A phenylalanine lies beside a proline in the long, acidic tail of this target, a single-stranded DNA-binding protein from Lactobacillus, offering a greasy spot amid many charges. Our starting minibinder, 63 residues in three helices, meets both this tail and the target's folded body. Every structure and every effect on binding here comes from a prediction model, so each is presumably a fair guess and none is a measurement.

Target sequence: MGLITDAFKELQKENFDPKKDDISSGFQPIPDGTYTVTLSGVNHGTWDSGTDYVRFSFDVVAGEQAGRQEHIVVYLNETKKDGTPKSKSSIIRSIKMIQKIGAMIDFEVPDKVFMGANESEDYELIQEAFHNAGVIGKLLKLTIKTTPNKNDPDHPWRNYKFDTAEQPTTANVEDPFKDAQENVEIKDNDLPF

Starting binder: MSDRKPLTAEQYLALVMRLAQRIDKAGDKAPKLRRKLRRIRRAYARSGGKDFTMADVRDILRR

The two are predicted to dock like this:
């Protein structure tokens, strides 16, 4: 696959509008601040290195940063890539983050998602739990704060805080797809609207 | 609700939430819907949260 094709596919992920967007759009991280976001995805993935993870995806819904996404990758591996063990406190921090995200959208993450046969199974159980609970799309407040990284100043630490957001009632908004019968695979899973 | 009446902030957020849930269930259609939802969020932001209507939403969804 050619470099131009790869770059173009990356650009497609941004939904760049050449009439309205600045050329620099999407090259800089979302600035520090507090944003209203939706939880748009919980995905178990694997890097090319073979390292598994779970990724939480948050879409900014309002303000200057609307349309942008923040991805937060969470690791539960017990061993670093160099074979040394991760600190227990690091793993606990990851578990707390997953539980906190759930709690802020009124979803108690079941204990069993952390009790799989291995970390890959844990990630799969986490993915399933969030999707089966019907909480994808719920609103949160996401606070982003960057801090200096003494060991690698070009890659500052990104720190996250999660808070509740008021969930709107859907009773007063019409279904935008009421006449779009061509989208048969988009089932009426509007509950729990 | 008239397609020409501006959406309130609550109605906009409810729409975004509803669309995000549909994307989660959309299978092969999810990437296309995700792009359309991004356009909706950006259009709402550019309007300043004013004069953005369901007609605008449906226009974006038709593209």

Each candidate is built on the working design, the best so far, and compared with it.

## Position 17

What does M17W do in the binder's first helix? Predicted binding is sharply reduced. The methionine rests against the target's Lys138 and Pro168, but with tryptophan the model cannot place the binder reliably. A rigid double ring is probably too bulky for a space that a flexible chain can fit.

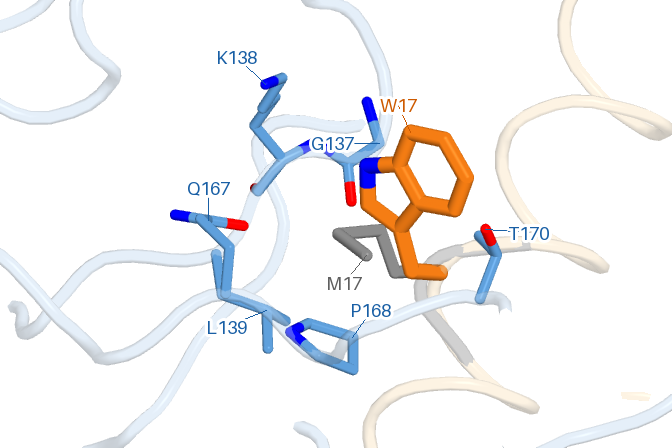
M17W is shown near the target's Lys138 and Pro168, with the old side chain gray, the new one orange and target residues blue. The close-ups each come from a single predicted structure, whose polar contacts are dashed; the text goes by what most predictions agree on, which may be fewer bonds.

## Position 35

Does R35T, in the second helix, make a difference? Predicted binding is essentially unchanged. The arginine's backbone hydrogen-bonds to the target's Asn15, while threonine finds no lasting partner. Binder Arg42 gains a hydrogen bond to the backbone of target Ala66, which may compensate. We keep the starting design.

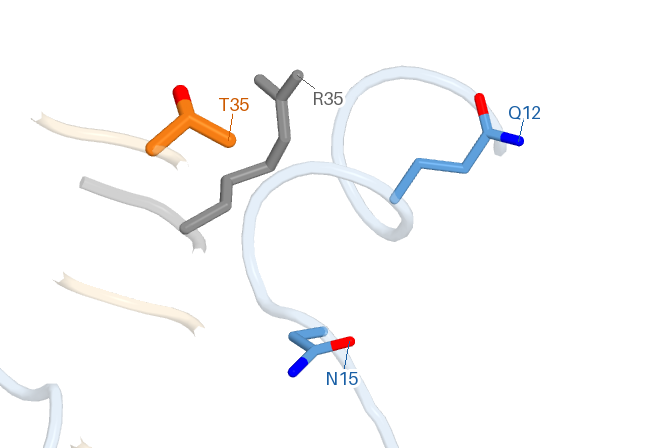
R35T is shown with the target's Gln12 and Asn15.

## Positions 18, 21 and 25

How does the first helix take R18L+Q21R+K25D? Predicted binding stays about level, so none is kept. Leucine gives up the arginine's hydrogen bonds to the backbone of target Thr170 and Val173 and leans on Thr170 instead. Binder Arg21 brings a positive charge near the target's Lys138, and position 25 stays out of contact. A gain and a penalty could be cancelling.

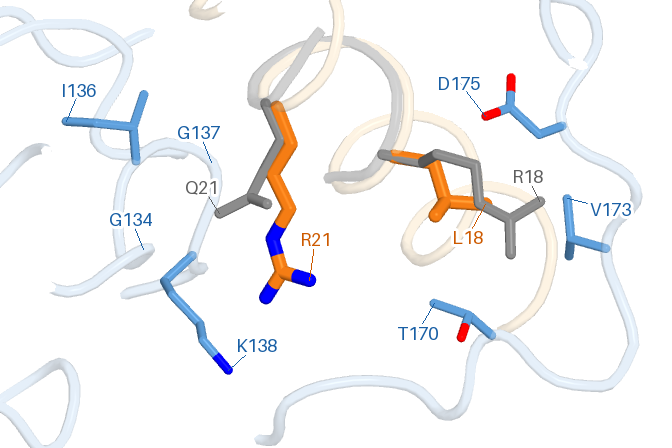
R18L and Q21R are shown with the target's Lys138, Thr170 and Val173.

## Position 18

What about R18I alone? Predicted binding is improved, and this becomes the working design. The arginine's hydrogen bonds again disappear, and isoleucine settles against the target's Thr170 and Asp175. A compact nonpolar chain may suit this stretch of tail better than a long, mobile one. Leucine reached only Thr170 and had companions, so either its shape or its company could explain the difference.

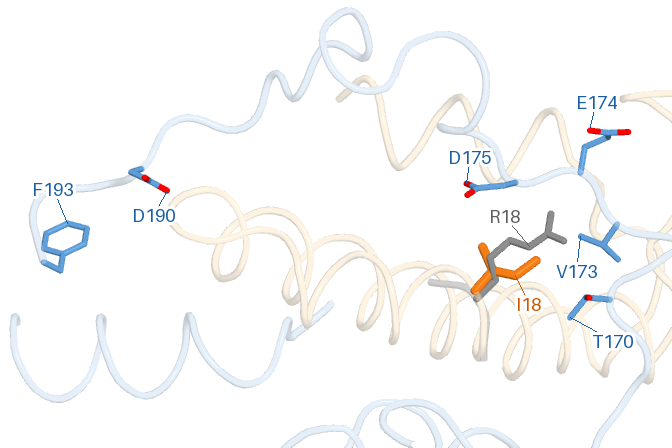
R18I is shown with the target's Thr170, Val173 and Asp175.

## Positions 12, 13 and 35

Where does Y12L+L13S+R35V take us? The predicted effect is negative. Binder Tyr12 hydrogen-bonds to the backbone of target Val61, which leucine only grazes. Binder Leu13 spans the target's Val61, Leu139 and Pro168, whereas serine retains just the proline. Valine also removes the salt bridge that binder Arg35 now makes with target Asp190. Thinner coverage of the hydrophobic patch is a plausible cause, though the losses cannot be separated.

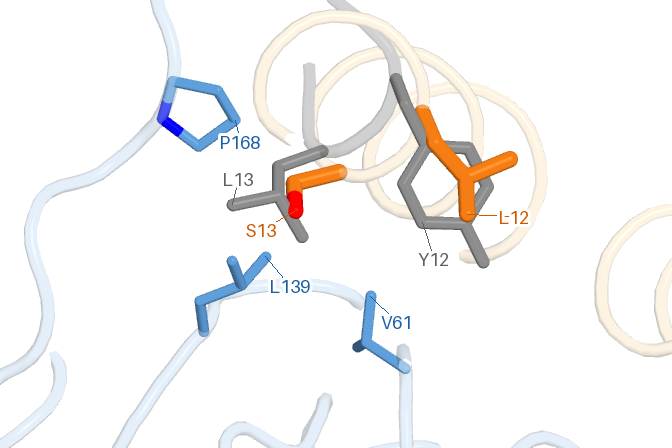
Y12L and L13S are shown with the target's Val61, Leu139 and Pro168.

## Position 33

How does L33F fare in the second helix? It leaves predicted binding much as it was. Leucine lies against the target's Phe177, while the new ring only brushes Pro192 and Phe193 at the tail's end. The extra hydrophobic surface apparently finds no snug home, and leucine stays.

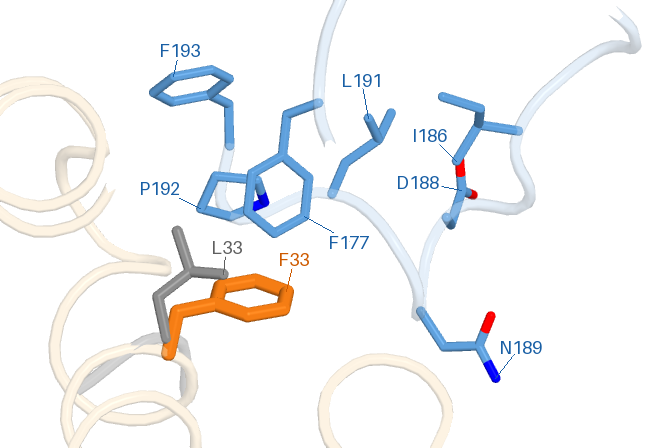
L33F is shown with the target's Phe177, Pro192 and Phe193.

## Positions 11, 34 and 39

What follows from Q11R+R34E+R39K? Predicted binding is reduced. Binder Gln11 hydrogen-bonds to the backbone of target Asn172 and nestles against that residue and Val173, but arginine hardly reaches either. Glutamate at 34 loses a faint touch on target Gln69, while lysine at 39 closes on target Asn15. Losing the glutamine's fit may be the cost, although adding an acid beside an acidic target could also matter.

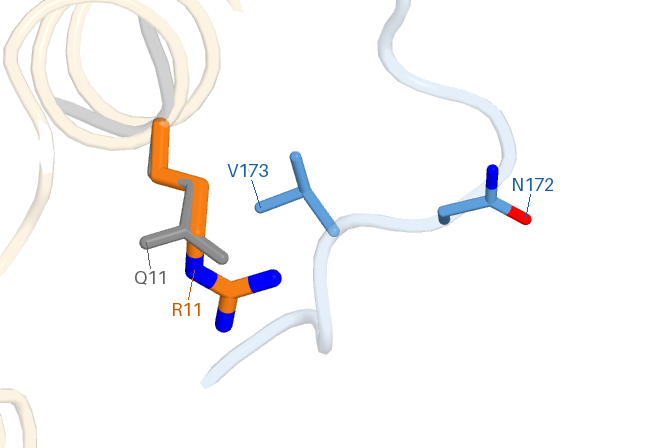
Q11R is shown with the target's Asn172 and Val173.

## Positions 22, 38 and 61

And R22Y+R38E+L61V, with a substitution in each helix? The predicted effect is strongly negative, and no dependable bound arrangement emerges. Binder Arg22 normally pairs with target Asp175 and lies on Phe177, binder Arg38 hydrogen-bonds to the backbone of target Lys13, and binder Leu61 covers target Pro176 and Phe177. Disturbing the tail contacts while removing positive charge may be too much, but no single substitution can be blamed.

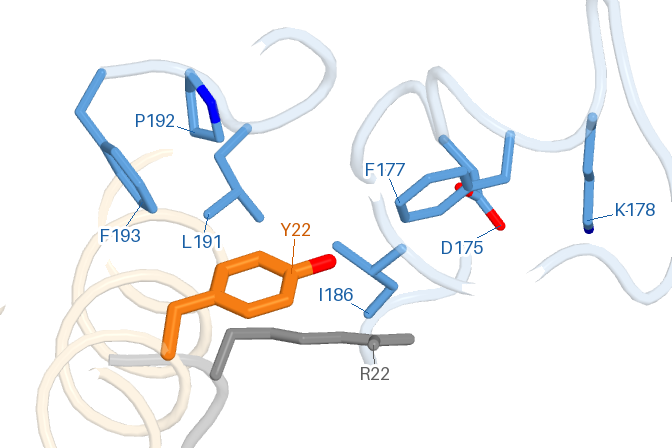
R22Y is shown with the target's Asp175 and Phe177.

## Position 24

What happens with D24Y, late in the first helix? Predicted binding is reduced. Aspartate hydrogen-bonds to the target's His131 and touches Ile136. Tyrosine lies against both, and against target Gly41, but forfeits the hydrogen bond. Binder Arg41 also loses its bond to the backbone of target Gly67. In this setting, a broader contact seems not to repay the lost polar ones.

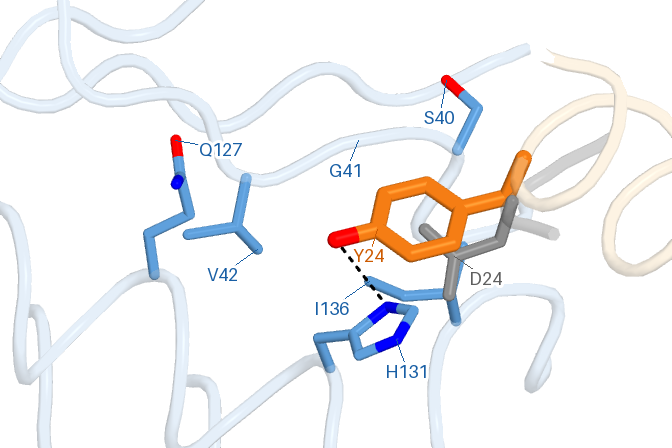
D24Y is shown with the target's Gly41, His131 and Ile136.

## Position 45

Can A45G, which removes just a methyl group from the second helix, matter? Predicted binding is greatly improved, and the glycine is carried forward. Both residues merely skim the target's Gly63 and Ala66, so their own contacts do not explain it. Neighboring binder Tyr44 now meets target Ala62, suggesting that the helix may sit closer to this loop.

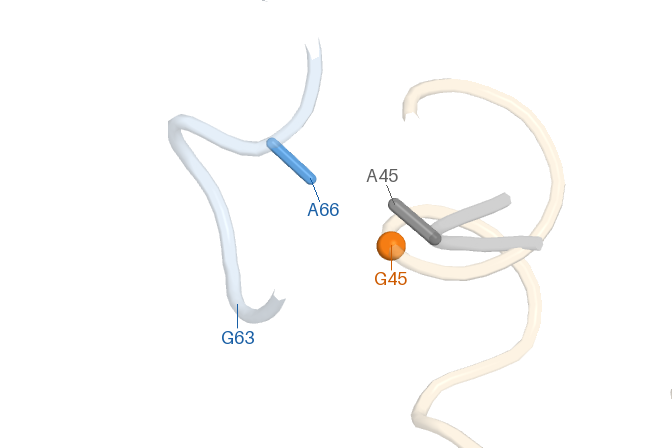
A45G is shown with the target's Gly63 and Ala66.

## Position 41

One turn back along that helix, what does R41M bring? The predicted effect is positive, and methionine joins the working design. Arginine forms a salt bridge with the target's Asp59 and hydrogen-bonds to the backbone of Val60 and Gly67. Methionine drops these bonds but still lies across target Asp59, Val61 and Gly67. It probably supplies the same cover without the cost of stripping water from a charged group.

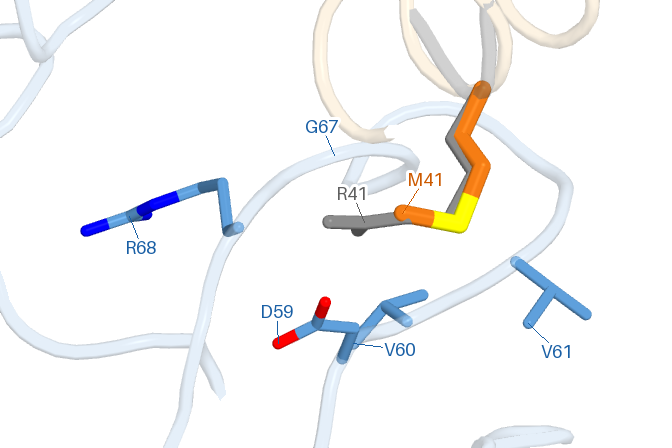
R41M is shown with the target's Asp59, Val61 and Gly67.

## Position 13

How does the first helix respond to L13H? Predicted binding is about the same. Histidine keeps the leucine's contacts with target Leu139 and Pro168 while letting go of Val61. Its flat ring seems an adequate cover for the patch, but with nothing gained, leucine remains.

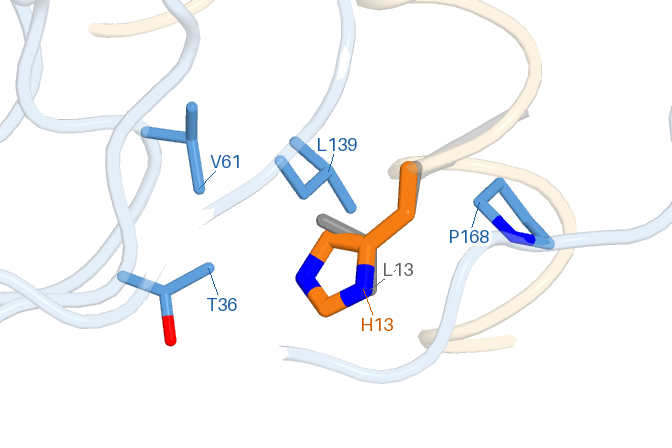
L13H is shown with the target's Val61, Leu139 and Pro168.

## Position 17 again

What should we expect of M17A? Predicted binding holds steady, and we retain methionine. Where methionine presses on the target's Pro168, alanine only grazes that residue and Gly137. The binder shifts, and its Glu10 gains a hydrogen bond to target Thr169 as its Gln11 loses one to Asn172. Recalling tryptophan, we can infer that this position tolerates a gap better than extra bulk.

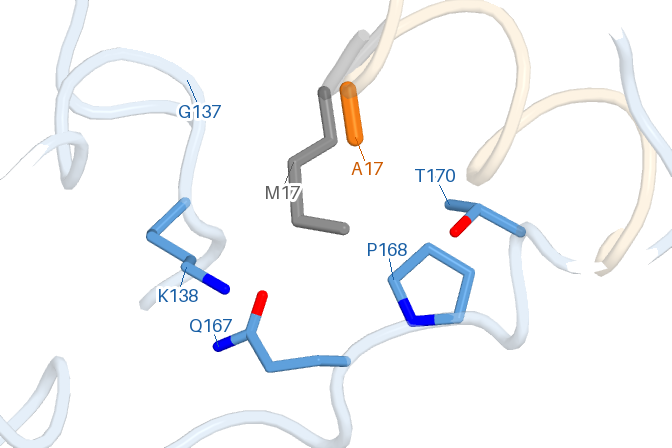
M17A is shown with the target's Gly137 and Pro168.

## Positions 13, 31 and 34

What comes of L13H+P31R+R34K? Predicted binding is heavily reduced, with no trustworthy placement of the binder. In the working design, binder Leu13 covers the hydrophobic patch, Pro31 has no stable partner, and Arg34 rests on target Ser40. Since histidine alone was tolerated, suspicion falls on the other substitutions or on the combination. The proline may help shape the start of the second helix.

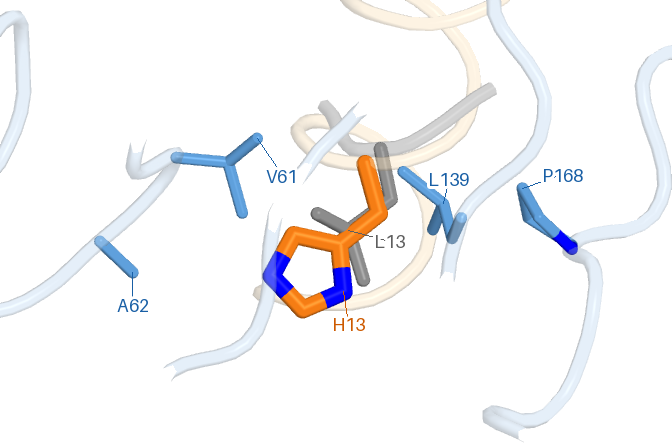
L13H is shown with the target's Val61, Leu139 and Pro168.

## Position 14

Does A14I alter the picture? Predicted binding is effectively unchanged, so alanine stays. Isoleucine keeps the alanine's contacts with target Pro168 and Thr170 and adds Val173, Pro192 and Phe193. However, the binder moves, its Leu15 leaving target Pro176 and its Ile18 leaving Thr170. What one side chain gains, its neighbors appear to surrender.

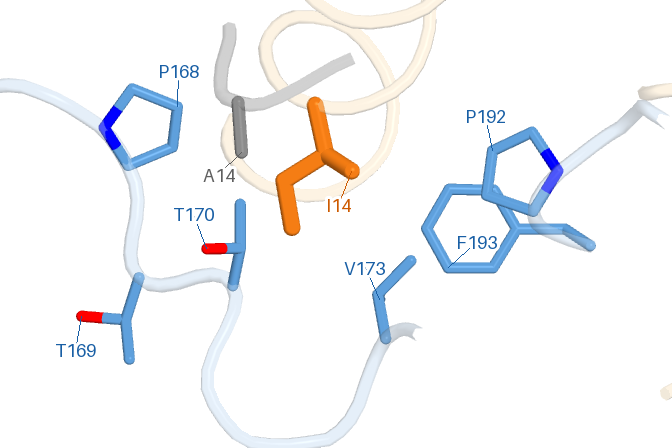
A14I is shown with the target's Pro168, Thr170, Val173, Pro192 and Phe193.

## Positions 24, 34 and 58

How does D24Y+R34K+R58L turn out? Predicted binding is improved, and all three are kept. Tyrosine replaces the aspartate's hydrogen bond to target His131 with one to Asp59, and lies on Ser40 and Ile136. Lysine at 34 leaves Ser40, where the arginine rested. In the third helix, leucine trades a salt bridge with target Glu174 for nonpolar contact with Pro176 and Phe193.

Why might tyrosine fit now, when it reduced predicted binding earlier? Binder Arg41 no longer claims Asp59, and binder Arg34 has vacated Ser40, perhaps opening a new berth for the ring. Still, leucine could equally account for the gain.

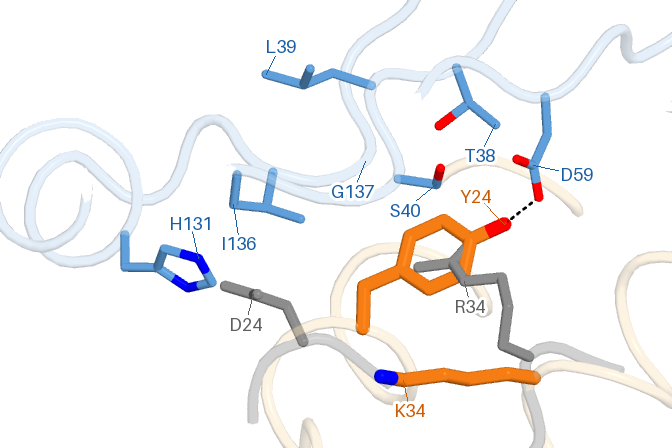
D24Y and R34K are shown with the target's Ser40, Asp59, His131 and Ile136.

## Position 20

What does A20Y do in the first helix? The predicted effect is negative, and by a wide margin. Alanine sits against the target's Gly137. Tyrosine adds target Thr38, Ser40 and Asp59, hydrogen-bonding to the last, but binder Val16 comes away from target Val61 and binder Gln21 from Gly137. The ring probably wedges the helix outward and competes with binder Tyr24, so alanine stays.

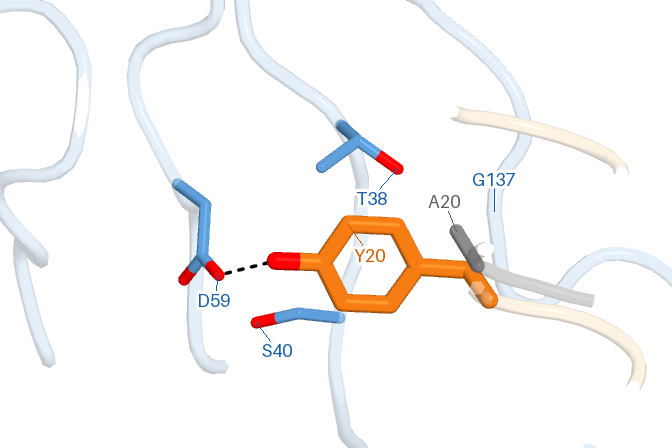
A20Y is shown with the target's Thr38, Ser40, Asp59 and Gly137.

## What the target wants

The best design carries R18I+D24Y+R34K+R41M+A45G+R58L. Its predicted binding is greatly improved over the start, and its interface is modelled with confidence.

Final binder: MSDRKPLTAEQYLALVMILAQRIYKAGDKAPKLKRKLRRIMRAYGRSGGKDFTMADVLDILRR

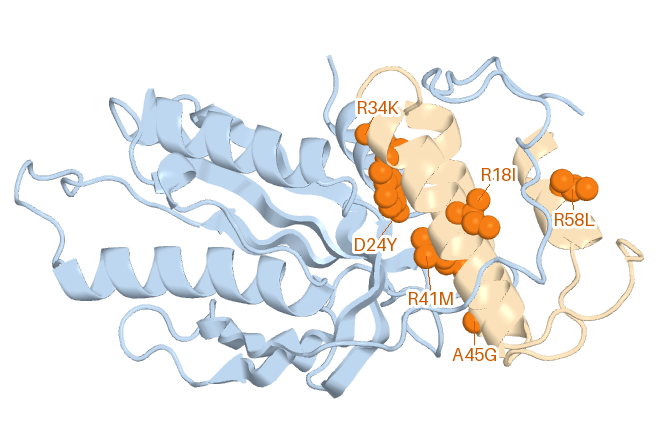
The final complex is shown with the target pale blue, the binder pale orange and side chains that differ from the start as orange spheres.

On the target's body and the start of its tail, the predictions favor moderate nonpolar side chains over Val61, Leu139 and Pro168, supplied by binder Leu13, Val16, Met17 and Met41. They favor small residues at binder positions 20 and 45, facing target Gly137 and the loop around Gly63. Tyrosine at 24 suits only the later setting, where it reaches target Asp59.

Farther along the tail, the predictions favor isoleucine at binder position 18, with leucines at 15, 19, 58 and 61 collectively covering target Pro176, Phe177 and Phe193. Polar contacts persist around these, though none is shown individually to be essential. Binder Gln11 and Tyr12 bond to the target's backbone, and binder Arg22, Arg42 and Arg46 pair with target Asp175, Asp21 and Asp17.

The predictions argue against large aromatic rings at binder positions 17 and 20 and, less certainly, against stripping the hydrophobic patch, turning arginines into acids or replacing binder Pro31. Throughout, they favor side chains that fit without displacing their neighbors, even at the price of a salt bridge.